# Mutational analysis of a nanobody designed against a TfoX N-terminal domain

The target, a TfoX N-terminal domain-containing protein from a Gammaproteobacteria bacterium, has the sequence: MTISPGHEQFVEYVVDLSQVIGPVYSKRMFGGHGIFLEGVMFGLVFNSTLYFKVDSDSRERYVSRGLDPFSYERKGKTTNLNYYQAPEEVLDDLNHERLE

The starting nanobody (VHH) has the sequence: QVQLQESGGGLVQAGGSLTLSCAVSGLTTSDIIMGWFRQAPGKEREFVAAITWSDGTTYYTDSVKGRFTISRDNAKNTVFLQMNSLKPEDTAVYYCAAMSPWLTALRGRPRAYLYWGQGTQVTVSS

A model of the two together, with the target as the first chain:
């Protein structure tokens, strides 16, 4: 998959905003970028869209907001990675915390 | 702005019980994850338990499972930590903290919690 220039800029933006919670970094994976803190992958940026890792208990929080799951297709088979689209206000919230 | 204040700490004998409370104010968002952390002298702050405000989903570190219970009372804007079968090793300053419900994967990491109380001392004597 070819990563667009806008995607790379968005990854840098996400990583920069997330510094409020510590030394967040990114790694290429799943056709996009995984977002990590202290070795824990908590986010994924794919096609300039941010997704957060969910578990069985937190999934409904995303579904009730109409947020879509990330899915990964390989060899004609779709695999769900338990990541859901981050709500728009999360980036706004992180930006406010960074300015403190 | 979320503000947190712990209470209920004190001196208790081993085998005893204690309930900590965390008064929560300034909730202007739809949801939040509330956590309890503890820090013994000379040690790093460590995760104890967490609860999601809206649905009551709970998480515990292994060393407290079966002994501690986190709960919340939405009407009183209060989170509780019921501590039973206390051991001297549970002696620490206990902090309540809050983080975004959208970052659940980081619930065991103190750095992910952006709001913290002042702490309350729990001392368990042998």
């Amino acid at each position: 998959m070819t990563i667009s220039p806008g995607h790379e800029q968005f990854v840098e933006y996400v990583v920069d905003l997330s510094q409020v919670i510590g030394p967040v970094y990114s790694k290429r994976m799943f056709g996009g970028h995984g977002i990590f803190l202290e070795g824990v992958m908590f986010g994924l940026v794919f096609n300039s869209t941010l997704y957060f890792k969910v578990d069985s208990d937190s999934r409904e929080r995303y579904v009730s907001r109409g947020l879509d799951p990330f899915s990964y297709e390989r060899k004609g088979k779709t695999t769900n990675l338990n990541y859901y689209q981050a709500p728009e206000e999360v980036l706004d919230d992180l930006n406010h915390e960074r300015l403190e | 702005q979320v503000q947190l204040q712990e209470s209920g700490g004190g001196l208790v004998q081993a085998g005893g019980s204690l309930t900590l409370s965390c008064a929560v104010s300034g909730l202007t968002t739809s949801d939040i994850i509330m956590g309890w952390f503890r820090q013994a002298p000379g040690k790093e702050r460590e995760f104890v338990a967490a609860i999601t405000w809206s649905d009551g989903t709970t998480y515990y570190t292994d060393s407290v499972k079966g002994r501690f219970t986190i709960s919340r009372d939405n009407a009183k804007n209060t989170v509780f930590l019921q501590m039973n079968s206390l051991k001297p090793e549970d002696t620490a300053v206990y902090y309540c903290a809050a983080m975004s419900p959208w970052l659940t994967a980081l619930r065991g990491r103190p750095r992910a919690y952006l709001y913290w109380g002042q702490g309350t001392q729990v001392t368990v004597s042998s």

The site spans helices, strands and loops of the target. Its hydrophobic residues include V20, I21, L37, V40, F42, F52, Y62, L67, P87 and V90, interspersed with the charged E38, K53, D55, D57, R61 and E97. The nanobody meets this surface mainly through CDR3. Residues are numbered sequentially along each chain, without an antibody numbering scheme.

All structures and binding outcomes here are computational estimates, and none has been measured. Every mutation is in the binder, and each variant is compared with the template, the best design up to that point.

## 1. A112V

A112V leaves predicted affinity essentially unchanged, and the template is retained. This CDR3 alanine only grazes target I21, whereas the larger valine packs against it. However, binder L114 loses its own contact with I21 and binder A105 leaves target F42, so the gain may simply be offset.

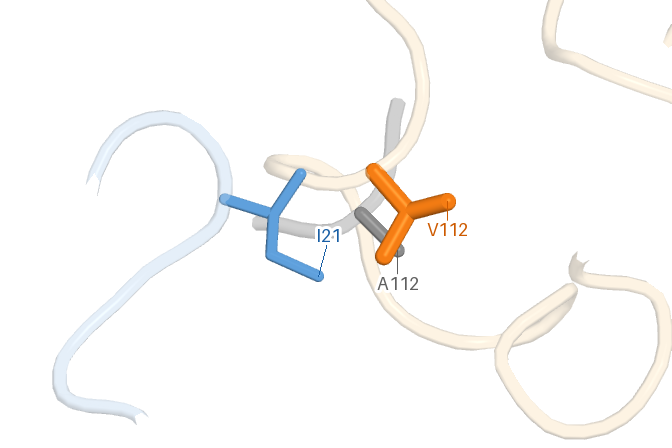
A112V beside target I21, with the old side chain in gray, the new one in orange and target residues in blue. These views use one predicted model apiece and draw its polar contacts as dashes; the discussion ignores those that don't recur across predictions.

## 2. D31L, D55F and L103I

Together, D31L, D55F and L103I make the nanobody less likely to bind, by the model, and they are discarded. In the template, binder D31 (CDR1) and D55 (CDR2) lie at the margin of target R61, while L103 (CDR3) packs on target F42 and F52. The variant has no reliable pose. Removing negative charge near the arginine or reshaping the leucine could each be responsible.

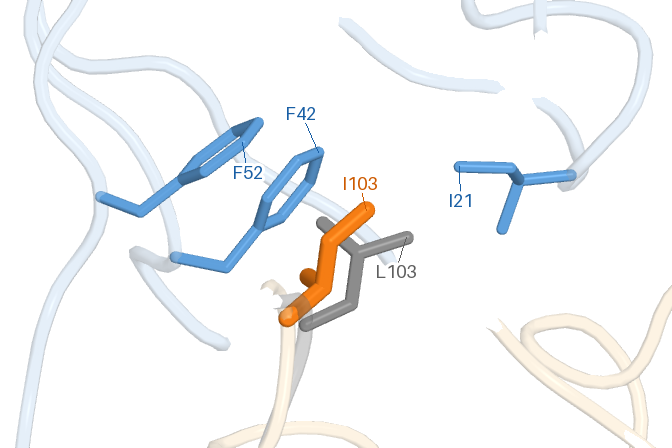
L103I with target I21, F42 and F52.

## 3. R107P

R107P is predicted to weaken binding greatly and is not kept. The CDR3 arginine makes only slight contact with target D55, and the mutant cannot be placed with confidence. So small a contact hardly explains the loss. Proline removes a positive charge but also restricts the backbone, which may distort the loop.

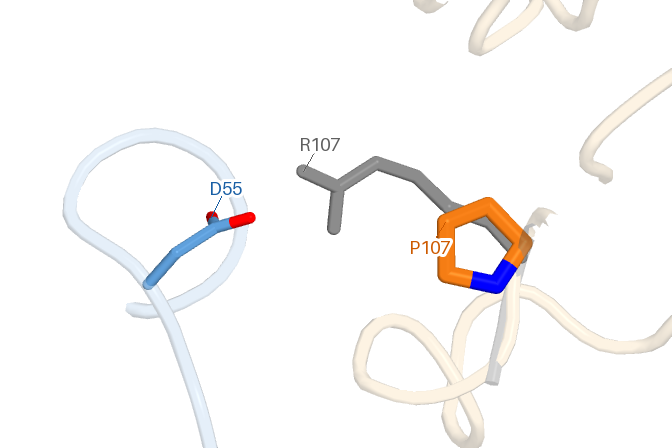
R107P near target D55.

## 4. L103F

L103F scores below the template, which stays in place. Phenylalanine preserves the leucine's packing on target F42 and F52 and also reaches target L94. The contacts alone do not account for the decline, though a rigid ring may fit less comfortably than leucine against these aromatic residues.

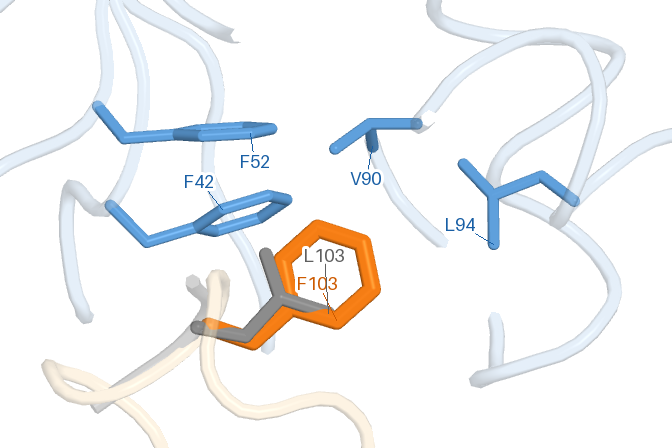
L103F among target F42, F52, V90 and L94.

## 5. L114I

With L114I, predicted affinity holds about level, and the template is unchanged. The CDR3 leucine packs against target V20, I21 and E97, while isoleucine, which branches closer to the backbone, keeps only E97. Packing from this position onto V20 and I21 therefore seems to contribute little.

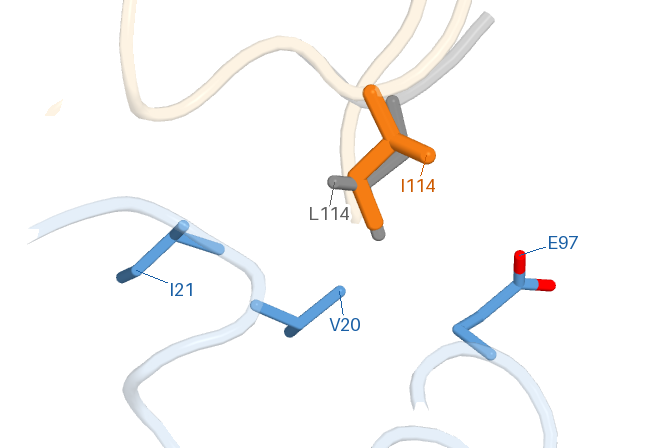
L114I with target V20, I21 and E97.

## 6. R111V

R111V scores about the same as the template and is not adopted. The CDR3 arginine packs on target P23 and forms a salt bridge with target E38; valine instead rests against L37 and E38. Either the salt bridge is worth little, as is common for exposed ion pairs, or the new packing compensates.

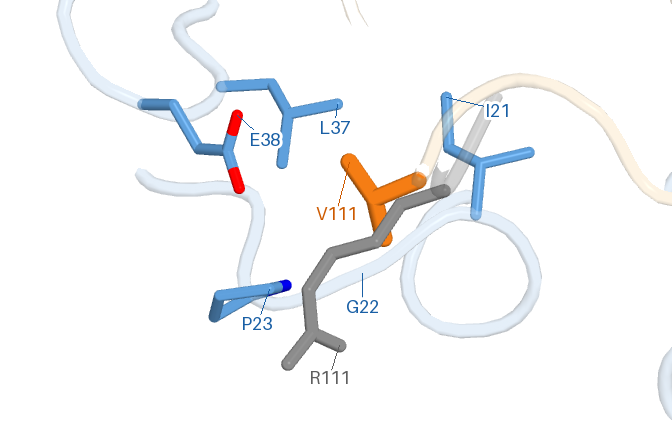
R111V with target I21, G22, P23, L37 and E38.

## 7. A105P

Predicted affinity falls with A105P, so the alanine stays. It lies in CDR3 against target F42 and K53. Proline retains K53 but loses F42, and neighboring binder L106 comes away from target L37. The ring probably shifts the backbone enough to loosen this stretch of hydrophobic packing.

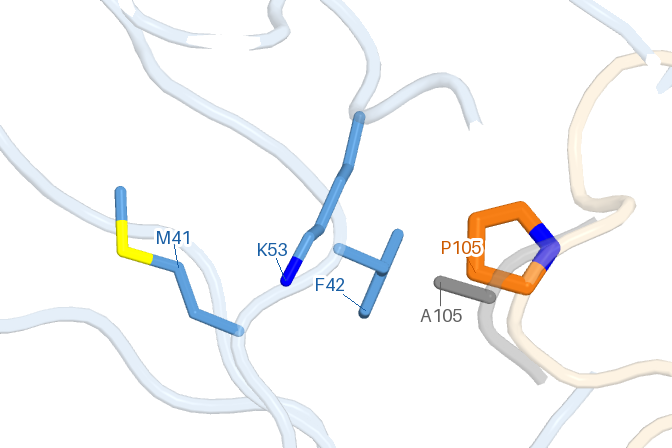
A105P beside target M41, F42 and K53.

## 8. Y115H

Y115H is predicted to strengthen binding, and this variant becomes the template. The tyrosine, at the end of CDR3, forms a hydrogen bond with target E97, which the shorter histidine scarcely reaches. That bond is evidently dispensable in the model, but its loss does not explain the improvement. An indirect effect on how the loop sits is possible.

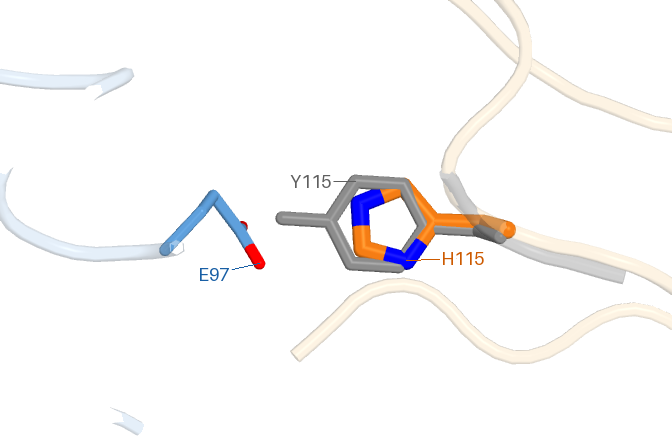
Y115H near target E97.

## 9. T52S, L106F and R107Y

The combination of T52S, L106F and R107Y scores far below the template and is dropped. In CDR2, serine preserves the hydrogen bond from T52 to target R61. In CDR3, F106 keeps target L37 and F42 but exchanges V40 for I21. Y107 finds no stable partner, whereas R107 in this template forms a salt bridge with target D55.

Binder R109 and R111 gain packing on target L37 and I21, respectively. Meanwhile, binder T57 leaves target D57, and the backbone hydrogen bonds from binder P101 to target R61 and from binder W102 to target Y62 disappear. The pose appears to shift, although this variant cannot show which mutation drives it.

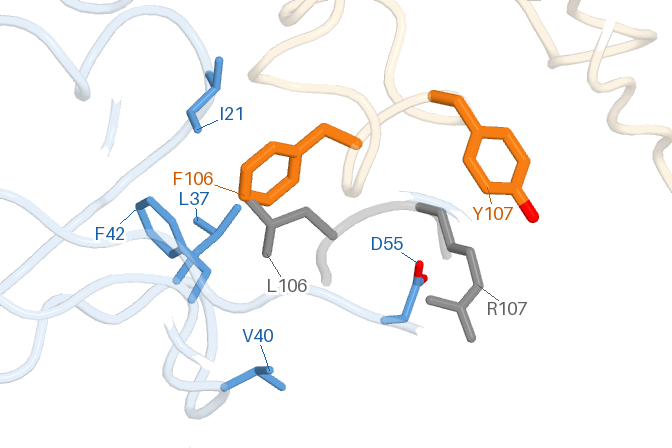
L106F and R107Y with target I21, L37, V40, F42 and D55.

## 10. S30D, M34L and T57D

Predicted affinity rises when S30D, M34L and T57D are introduced together, and all three pass into the template. Neither CDR1 position, 30 or 34, contacts the target consistently before or after mutation. In CDR2, binder T57 packs on target D57, and its replacement brings like charges close together, which is normally unfavorable.

Elsewhere, binder T104 gains a hydrogen bond to target S58, while binder T52 and T104 lose theirs to target R61. These changes offer no clear explanation, and no single mutation can be credited.

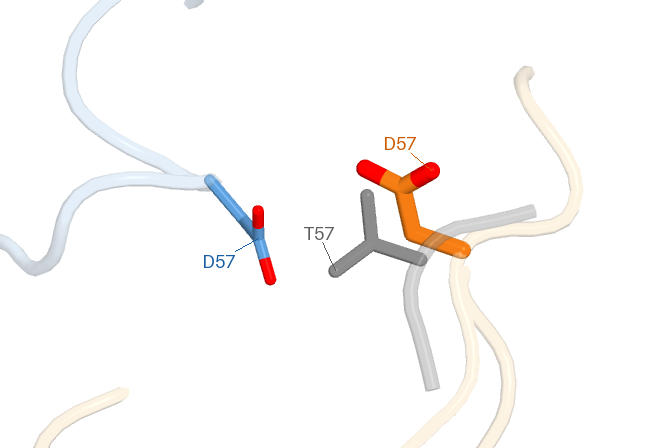
Binder mutation T57D opposite target D57.

## 11. P101E

By the model, P101E is less likely to bind than the template, and the CDR3 proline is retained. Both residues pack on target R61, and glutamate adds a salt bridge to it. However, binder D31 loses its own salt bridge to R61 and ends up near the like-charged target E89, while binder T104 separates from target S58. The new ion pair seems merely to displace an existing one, perhaps also sacrificing the rigidity that proline provides.

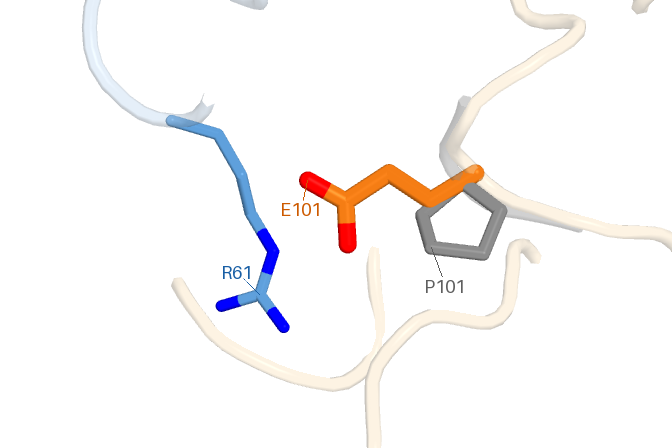
P101E against target R61.

## 12. W102G, T104Y and L114N

W102G, T104Y and L114N together cause a steep fall in predicted affinity and are not carried forward. In the template, W102 nestles among target F52, R61, Y62, R65, L67, P87 and V90, with a backbone hydrogen bond to Y62. Binder T104 packs on and hydrogen-bonds to target S58, and L114 covers target V20, I21 and E97.

No dependable pose emerges for the variant. Emptying the tryptophan's pocket is a plausible cause, but a bulky residue at 104 or a polar one at 114 may also contribute.

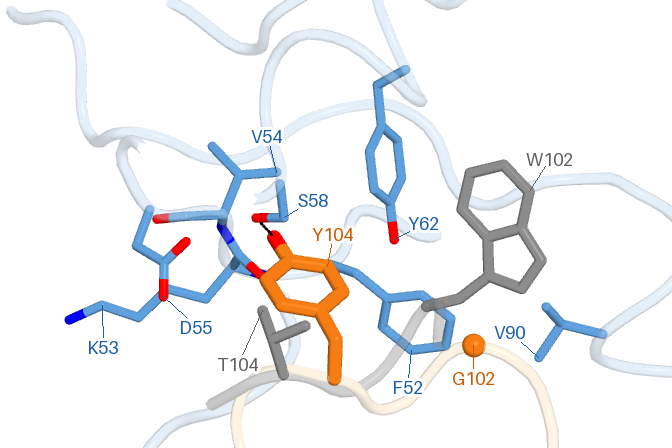
W102G and T104Y with target F52, K53, V54, D55, S58, Y62 and V90.

## 13. P101E, R111P and H115Y

The variant carrying P101E, R111P and H115Y is far less likely to bind, by the model, so the template stands. Beforehand, binder P101 packs on target R61, R111 engages target P23 and E38, and H115 brushes target E97; afterward, the pose is too uncertain to interpret. P101E is unfavorable alone and H115Y reverses an earlier gain, so the result says little about R111P itself.

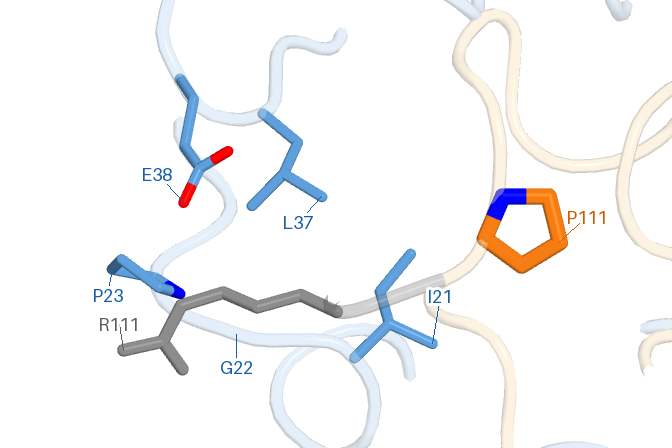
R111P, laid onto the template's pose, with target I21, G22, P23, L37 and E38.

## 14. L106F

On its own, L106F is predicted to weaken binding substantially and is rejected. As in variant 9, the ring keeps target L37 and F42 while trading V40 for I21. Binder R109 gains packing on L37, and binder R111 forms hydrogen bonds to the backbone of target Q19 and V20.

The center of the interface loosens, however: binder W102 loses target F52, L103 loses target F42, and T104 loses its hydrogen bond to target S58. Phenylalanine appears too bulky here, levering the loop out of place, and may account for much of the decline in variant 9.

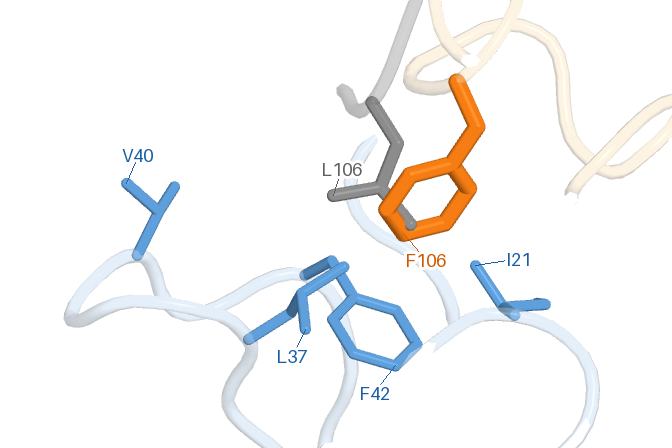
L106F among target I21, L37, V40 and F42.

## 15. R109Q

R109Q makes no appreciable difference to predicted affinity, and the template keeps its arginine. This CDR3 residue forms a salt bridge with target E38, whereas neutral glutamine only skims E38 and V40. As with R111V, removing one ion pair to E38 seems to cost little.

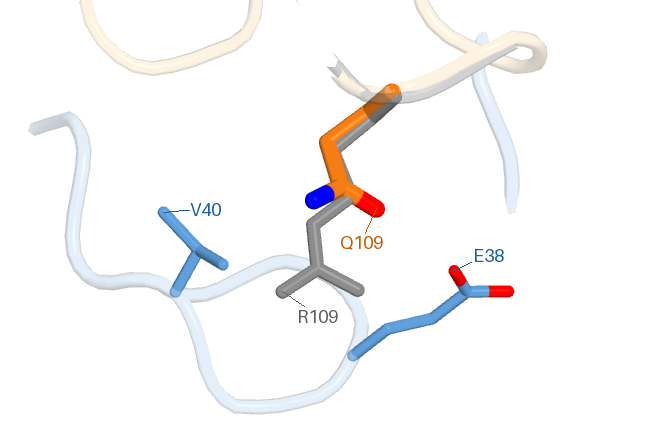
R109Q near target E38 and V40.

## 16. R107S

Predicted affinity drops with R107S, which is set aside. The arginine forms a salt bridge with target D55, while the short, uncharged serine has no persistent contact. Every replacement tried here removes the charge and occurs in a poorer variant, suggesting that this pairing matters. The heavier penalty for proline may reflect added backbone strain.

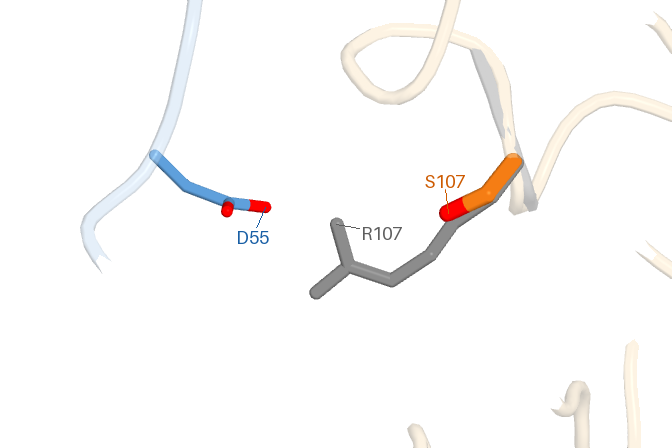
R107S near target D55.

## 17. R111P

Alone, R111P scores above the template and replaces it. The arginine's packing on target P23 and salt bridge with target E38 give way to simple packing of proline against E38. Since valine also removes the charge yet brings no gain, the benefit may come from proline steadying the CDR3 backbone. The decline in variant 13 thus probably stems from the accompanying mutations or their combination with this one.

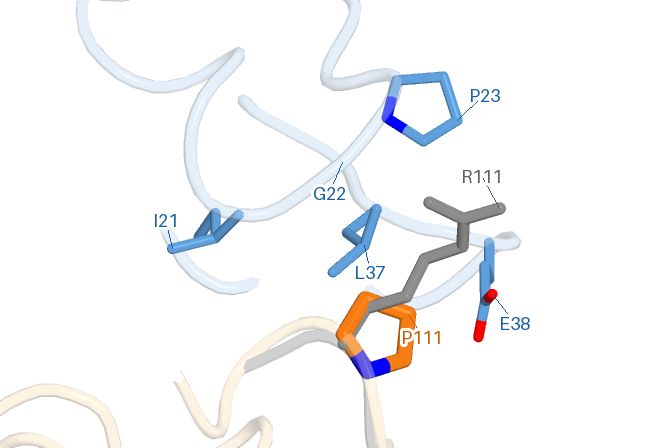
R111P with target I21, G22, P23, L37 and E38.

## 18. A105E, L106A and L114W

A105E, L106A and L114W jointly score far below the template and are not retained. In the template, binder A105 packs on target F42 and K53, L106 on target L37, V40 and F42, and L114 on target V20, I21 and E97. The variant lacks a credible pose. It puts a charge beside F42, trims a hydrophobic side chain and adds bulk at the edge, and these effects cannot be separated.

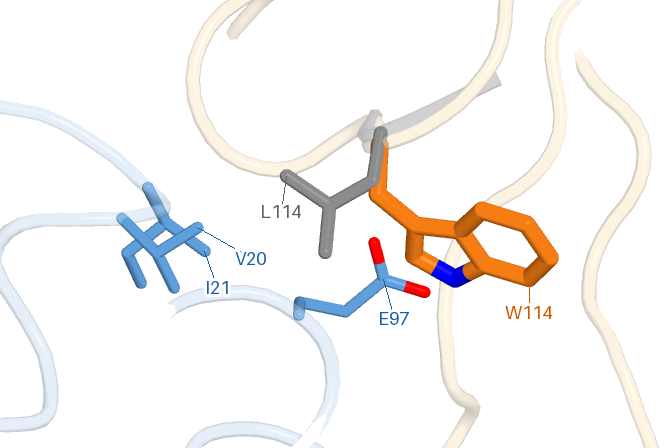
L114W, laid onto the template's pose, with target V20, I21 and E97.

## The resulting design

The best design is variant 17, which carries S30D, M34L, T57D, R111P and Y115H. It scores far above the starting nanobody, although its predicted interface is only moderately confident.

Its sequence is: QVQLQESGGGLVQAGGSLTLSCAVSGLTTDDIILGWFRQAPGKEREFVAAITWSDGDTYYTDSVKGRFTISRDNAKNTVFLQMNSLKPEDTAVYYCAAMSPWLTALRGRPPAYLHWGQGTQVTVSS

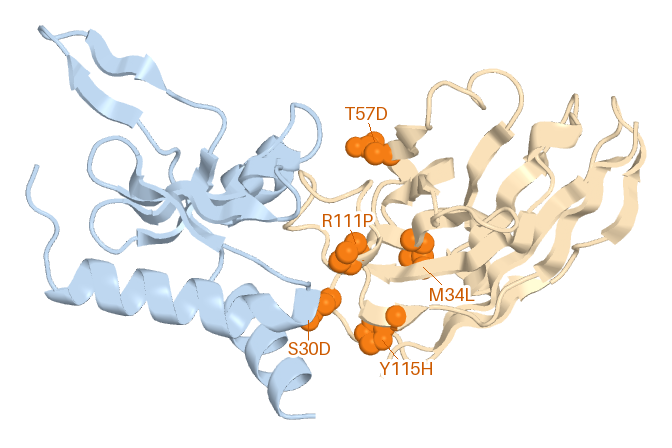
The final complex, with the target in pale blue, the binder in pale orange and side chains that differ from the start as orange spheres.

## What the target asks of a binder

The predictions favor a closely fitted hydrophobic stretch of CDR3. Binder W102 fills the pocket around target F52, Y62, L67, P87 and V90, although its importance is inferred from its contacts and never tested alone. Leucines at 103 and 106 and a small alanine at 105 cover target F42 and its neighbors. Around this core, the model prefers proline at 101 beside target R61 and arginine at 107 opposite target D55. Binder D31 and T104 add polar contacts to target R61 and S58.

The periphery is more tolerant. The salt bridge from binder 109 or 111 to target E38 can be given up individually, and modest changes at 112 and 114 are neutral. Proline at 111 and histidine at 115 are favored, as are S30D, M34L and T57D as a group, even though the final design leaves binder D30 near target D93 and binder D57 near target D57.

The predictions argue against phenylalanine at 103 or 106, proline at 105 or 107, loss of the arginine at 107, and a glutamate at 101 that competes for target R61. On this surface, they reward preserving the fit of the central loop more than adding contacts.